# Side-chain replacements in a minibinder against a bacterial DUF3303 protein

The starting design was a 90-residue minibinder that lay with two helices against its target, a bacterial DUF3303 domain-containing protein.

Target sequence: MLFAIYYEMTPEHRDEVLKRFQKLGDAAPEGMKVVGNWLSVTLLEGWSIVEANDIADLGKLFQSWTDLNVNHITPVFDEDAAHRFLSANKK

Starting design: SKEEREEILADELENALAGMSRQQRAFRRKYRSGYRAIKKLAESDDADPELVKKLEKDLPKRQAGYFEFQLEQLEEIAALFDALEELAEN

A model of the two together, with the target as the first chain:
């Protein structure tokens, strides 16, 4: 299942977020894949797309960031999944 | 019937997604407003440093609690998606 994470930080936490980001790299838990990650050019918010089969793995990846960030998680369709869902429910 | 079960599950899923969306908007608004209020209080001439410190310590707790609650909602949403998919396949 795909998840979109919108994260935001205060100016006071930005430098620590960037430092931690540069240090850790992308060490996703087993069975999980970071599809992409984008940081806004203001450096105060960002977006990640993650594939996970177990919601607990989202916890392992993002729980440690809750000291610095507010994280908003939304389940999402890719284009093919959206078309399949809409076709199944069109009547 | 199968059609009635599909409708019930689809309604439950729609309600869960709408509820999660409303909570995200509400939390974002309250958190940003609360952060700005704490900063304004800390910068006032008669600031109470112990009150400010208490309020600042609460922000990370709110961030963690909000995240944990979202994980609980996602478990329910994922189960509803799986149930609908299984019902459609049979």
């Amino acid at each position: 299942m795909l998840f979109a994470i919108y994260y935001e930080m205060t100016p006071e936490h930005r430098d620590e977020v960037l430092k931690r980001f540069q240090k850790l790299g992308d060490a996703a838990p087993e069975g999980m894949k970071v599809v992409g990650n984008w940081l806004s050019v203001t450096l105060l918010e960002g977006w990640s797309i993650v594939e996970a089969n177990d919601i607990a793995d989202l916890g392992k990846l993002f729980q440690s960031w809750t000291d610095l960030n507010v994280n908003h998680i939304t389940p999402v369709f890719d284009e093919d999944a959206a078309h399949r869902f809409l076709s199944a429910n069109k009547k | 019937s199968k059609e009635e079960r599909e409708e019930i599950l689809a309604d439950e899923l729609e309600n869960a997604l709408a509820g999660m969306s409303r909570q995200q908007r509400a939390f974002r608004r309250k958190y940003r407003s609360g952060y700005r209020a704490i900063k304004k209080l800390a910068e006032s001439d008669d600031a109470d440093p112990e009150l400010v410190k208490k309020l600042e310590k609460d922000l990370p707790k709110r961030q963690a609690g909000y995240f944990e609650f979202q994980l609980e909602q996602l478990e329910e949403i994922a189960a509803l998606f799986d149930a609908l998919e299984e019902l459609a396949e049979n």

Binder helix 1 supplied polar and aromatic contacts around target E8, E12 and V70. Helix 2 followed the target strand from V70 to P75 and rested hydrophobic side chains against the target helix carrying I55 and F62. Every structure and binding outcome described here was computed, not measured.

## Y31M and Q70R

The first mutant changed Y to M at position 31 and Q to R at position 70. Binder Y31 had rested on target V70, and Q70 had hydrogen-bonded to the backbone of target N71 and I73. The pair was predicted to impair binding severely, and no reliable pose emerged. Glutamine's amide can both donate and accept hydrogen bonds, whereas arginine only donates, a possible explanation.

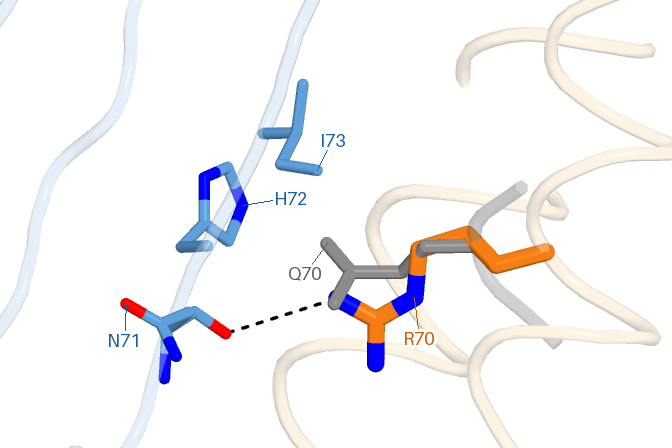
Q70R beside target N71, H72 and I73, with the old side chain gray, the new one orange and target residues blue. The close-ups each come from a single predicted structure, whose polar contacts are dashed; the description keeps to bonds found in a majority of the models.

## Q63R

Q became R at position 63, where glutamine had hydrogen-bonded to the target T66 backbone and touched N69 and V70. The mutant ranked better and became the running best. Arginine kept those contacts, leaned on target T66 and added a bond to the D67 backbone. Its long, positive side chain probably suited the carbonyls at this helix end.

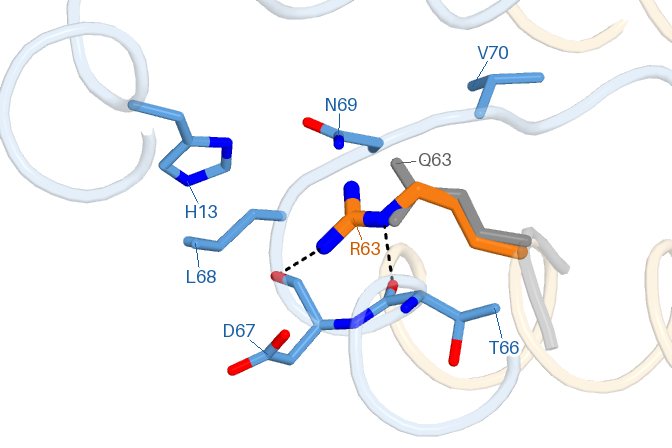
Q63R near target T66, D67, N69 and V70.

## A88Q and E89A

The replacements were A to Q at position 88 and E to A at position 89, neither of which had held a steady target contact. Together they were predicted to improve binding and were carried forward. Binder Q88 only grazed target A88 and N89, and A89 made no lasting contact, leaving the gain unexplained.

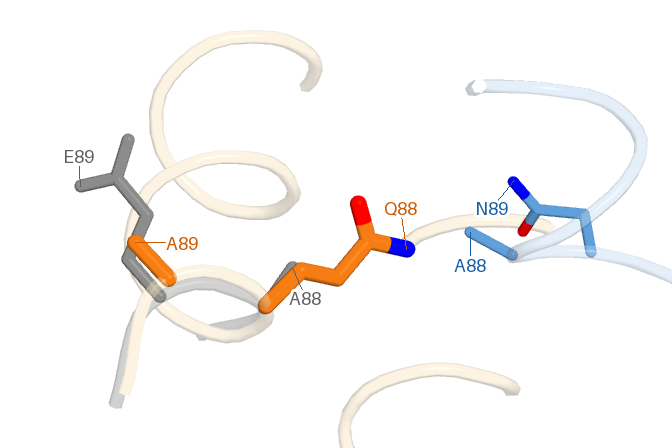
A88Q and E89A near target A88 and N89.

## E7Q

E was changed to Q at position 7, previously without stable target contact. The ranking was essentially unchanged, and the replacement was not kept. Glutamine merely brushed target N89, K90 and K91.

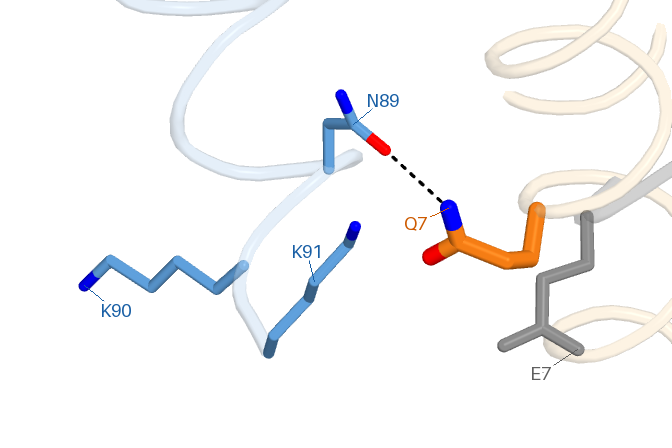
E7Q near target N89, K90 and K91.

## R28A, R63E and Q70H

This mutant combined R to A at position 28, R to E at 63 and Q to H at 70. Binder R28 had engaged target Y6, E8 and H72, while R63 and Q70 had bonded to target backbone. It ranked far worse, with no dependable placement. Alanine cannot form the salt bridge to target E8, nor glutamate donate to carbonyls, so several losses may have compounded.

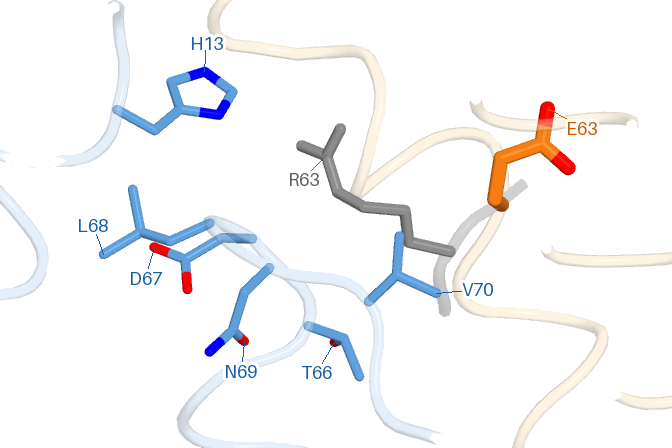
R63E near target T66, D67, N69 and V70.

## Y35S and Q70L

Y became S at position 35, and Q became L at 70. The tyrosine had touched target T10 and hydrogen-bonded to E12; the glutamine had bonded to the target strand. A much weaker binder was expected, and its pose was uncertain. Serine was probably too short, and leucine's side chain cannot hydrogen-bond.

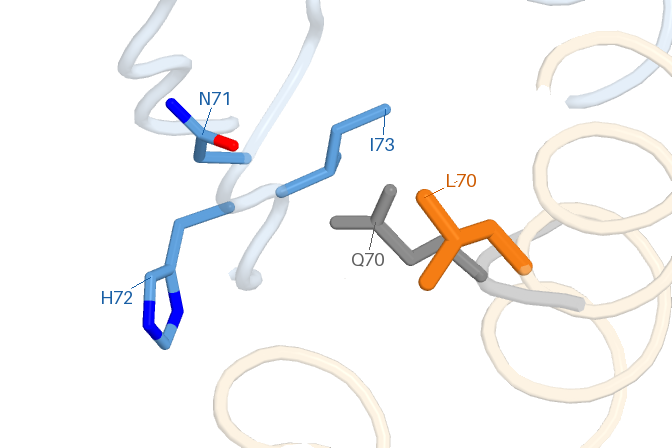
Q70L beside target N71, H72 and I73.

## Y31M, Y66Q and L71I

The changes were Y to M at position 31, Y to Q at 66 and L to I at 71. Both tyrosines had contacted target V70, Y66 had also bonded to H72, and the leucine had met I55. The mutant ranked far below the running best. Binder M31 retained target V70 and I71 touched I55 and G59, but Q66 only skimmed N71. Losing the ring at position 66 plausibly contributed.

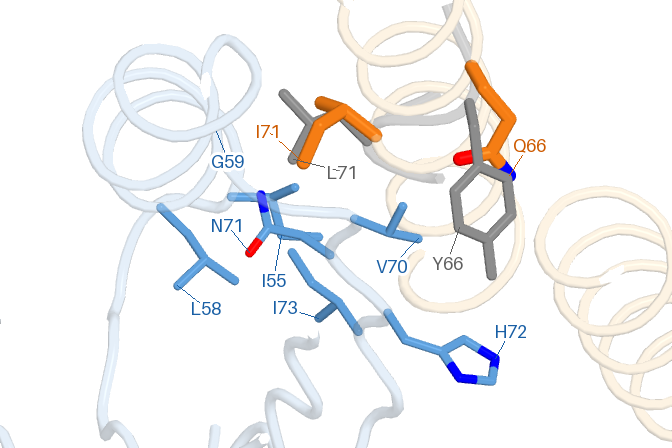
L71I and Y66Q near target I55, G59, V70 and H72.

## L71F and L74V

L became F at position 71, beside target I55, and L became V at 74, amid target F3, I55, I73 and P75. The pair was predicted to impair binding. Phenylalanine spread onto target L58, G59 and I73, but valine lost I55 and P75, and binder R28 lost its salt bridge. Added bulk at one site apparently did not offset the losses.

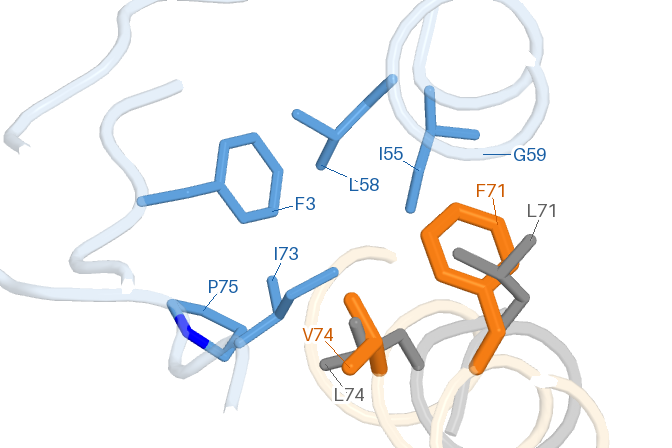
L74V and L71F against target F3, I55, L58, I73 and P75.

## D11M, R28N and L71F

Here D became M at position 11, R became N at 28 and L became F at 71. The aspartate had lacked steady contacts, the arginine had engaged target Y6, E8 and H72, and the leucine I55. Predicted binding was greatly impaired. Binder M11 stayed unengaged, F71 added target G59, and N28 kept only H72. The lost polar bonds or the bulkier ring could have been responsible.

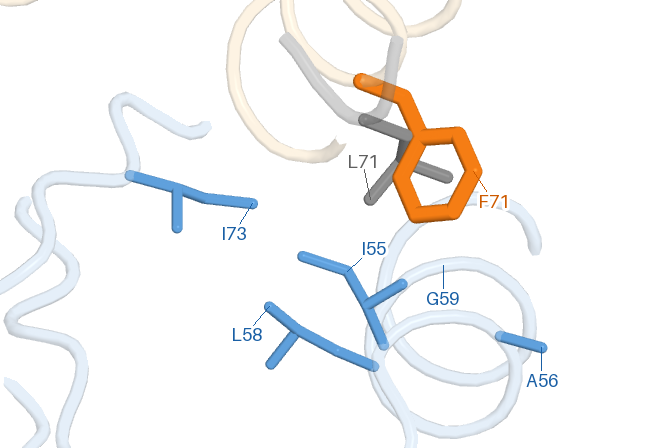
L71F near target I55, G59 and I73.

## L71A

L was changed to A at position 71, which had rested against target I55. This single replacement ranked far worse. Alanine scarcely reached I55, suggesting that leucine filled an important hydrophobic space.

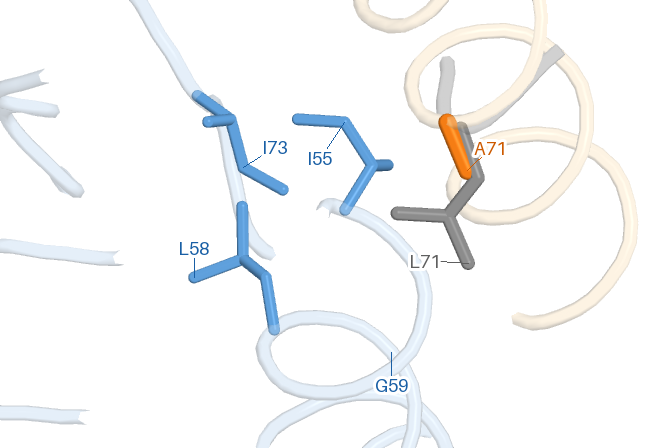
L71A near target I55, L58 and G59.

## R28K, L71F and L84I

R became K at position 28, L became F at 71 and L became I at 84. The arginine had formed the salt bridge to target E8, L71 had met I55, and L84 had grazed F85 and N89. A far weaker binder was expected. Lysine touched target Y6 and H72 without bridging to E8, phenylalanine added A56 and G59, and isoleucine made no steady contact. Positive charge alone evidently did not preserve the bridge here.

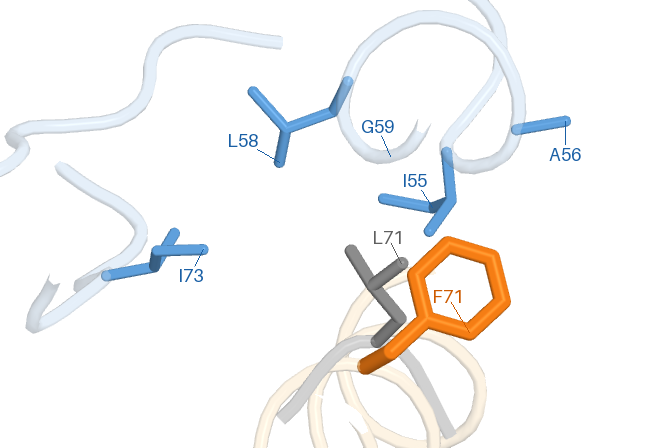
L71F near target I55, A56 and G59.

## E14R, R63K and E68K

The replacements were E to R at position 14, R to K at 63 and E to K at 68. Binder E14 had paired with target K91, R63 had bonded to the T66 and D67 backbone, and E68 had brushed Q63. The mutant ranked much worse. Binder K63 kept the backbone bonds but lost packing on target T66 and N69, while R14 and K68 were unengaged. Reduced packing and the lost salt bridge may both have mattered.

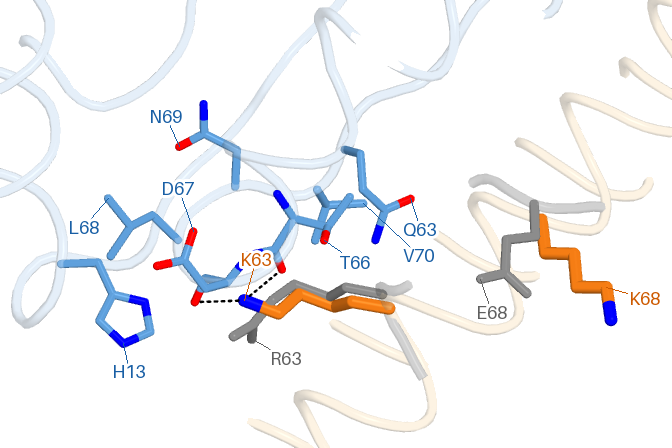
R63K and E68K near target Q63, T66, D67 and V70.

## A10H, L17Y and R28Y

A became H at position 10, L became Y at 17 and R became Y at 28. The first two had grazed target N89 and P75, respectively; the arginine had bonded to Y6 and E8. The combination was predicted to impair binding. Binder H10 engaged target F85 and N89, Y17 met T74 and P75, and Y28 met V70 and H72. These gains perhaps failed to offset arginine's lost bonds.

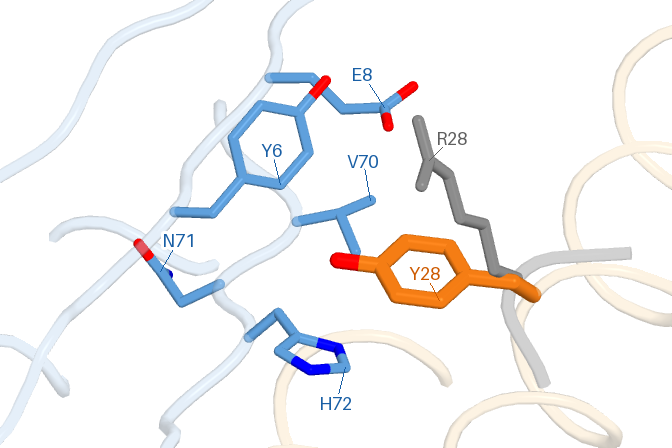
R28Y near target Y6, E8, V70 and H72.

## F67Q, E75M and L84N

F became Q at position 67, E became M at 75 and L became N at 84. The phenylalanine had nestled among target G59, F62, Q63, T66, N71 and I73. The glutamate had touched target I55 near the like-charged D54, and the leucine had skimmed F85 and N89. The mutant ranked far worse and could not be placed reliably. Losing the well-packed ring seemed the likeliest cause.

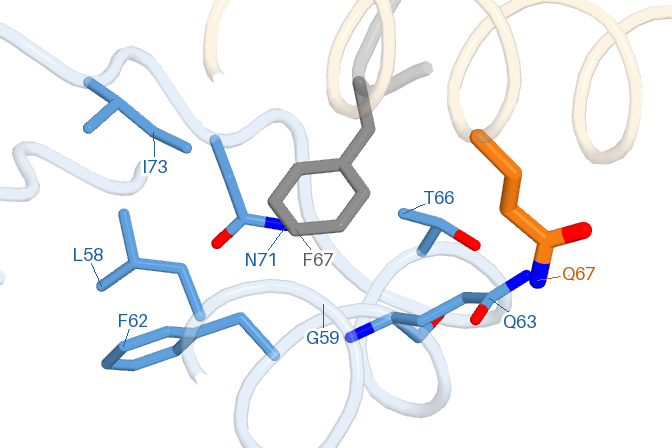
F67Q, laid onto the earlier design's pose, near target G59, F62, T66 and I73.

## F67E, Q70M and L74F

F became E at position 67, Q became M at 70 and L became F at 74. These had contacted, respectively, the target's F62 patch, strand backbone and F3 patch. Binding was predicted to be severely impaired, with no trustworthy pose. A buried charge, missing hydrogen bonds or crowding could each have contributed.

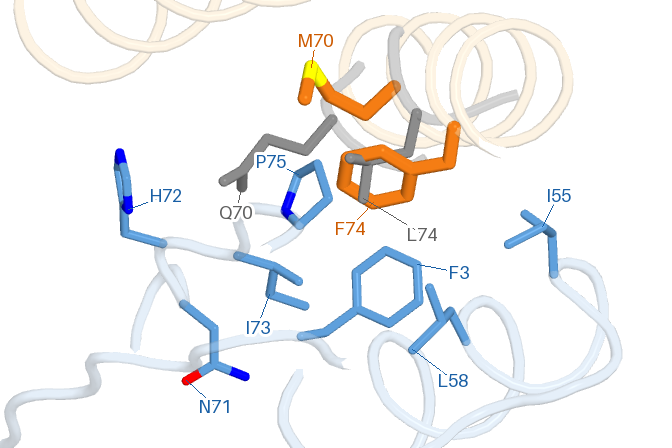
L74F and Q70M near target F3, I55, N71, I73 and P75.

## E7Q, D11N and F27W

E became Q at position 7, D became N at 11 and F became W at 27. Neither acid had held a steady contact, and the phenylalanine had grazed target V70. The mutant was expected to be a stronger binder and became the running best. Tryptophan settled on target V70, Q7 brushed A88 and K91, and N11 brushed N89. Binder A10 gained packing on target F85, A88 and N89. Since the position 7 replacement alone had been neutral, the larger ring or the combined removal of charge may have helped.

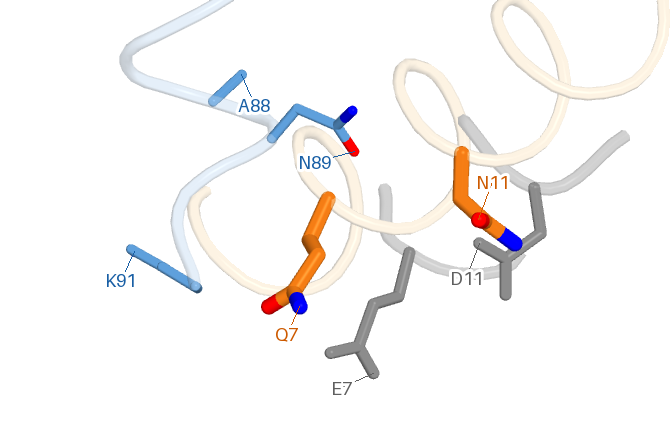
E7Q and D11N near target A88, N89 and K91.

## The final design and the target's preferences

That mutant was the overall best, ranking far above the start with a confidently predicted interface. It carried E7Q, D11N, F27W, Q63R, A88Q and E89A.

Final design: SKEEREQILANELENALAGMSRQQRAWRRKYRSGYRAIKKLAESDDADPELVKKLEKDLPKRRAGYFEFQLEQLEEIAALFDALEELQAN

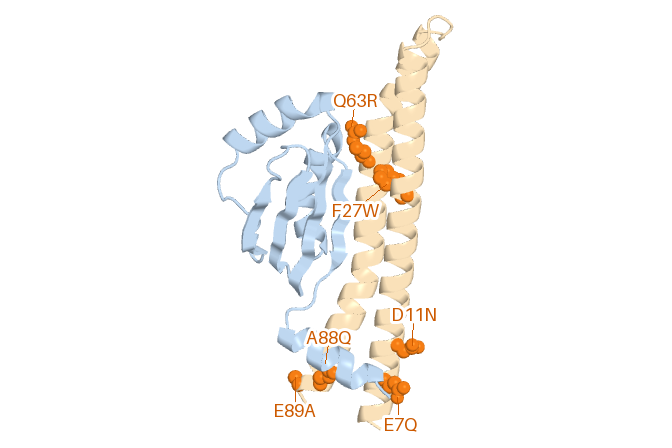
The final complex, with the target pale blue, the binder pale orange and side chains differing from the start as orange spheres.

The predictions favored a hydrophobic center on binder helix 2: F67 beside target F62, L71 against I55, and L74 between F3 and I73. Around it, they favored side chains that hydrogen-bond to target backbone, with arginine at binder position 63 and glutamine at 70. The best design also placed binder W27, Y31 and Y66 on target V70, R28 against E8, and Y35 and K39 against E12.

The predictions argued against shrinking binder L71 to alanine. Every mutant that replaced binder R28, F67, Q70 or L74, or put phenylalanine at 71, also ranked worse, although accompanying replacements left their individual effects uncertain.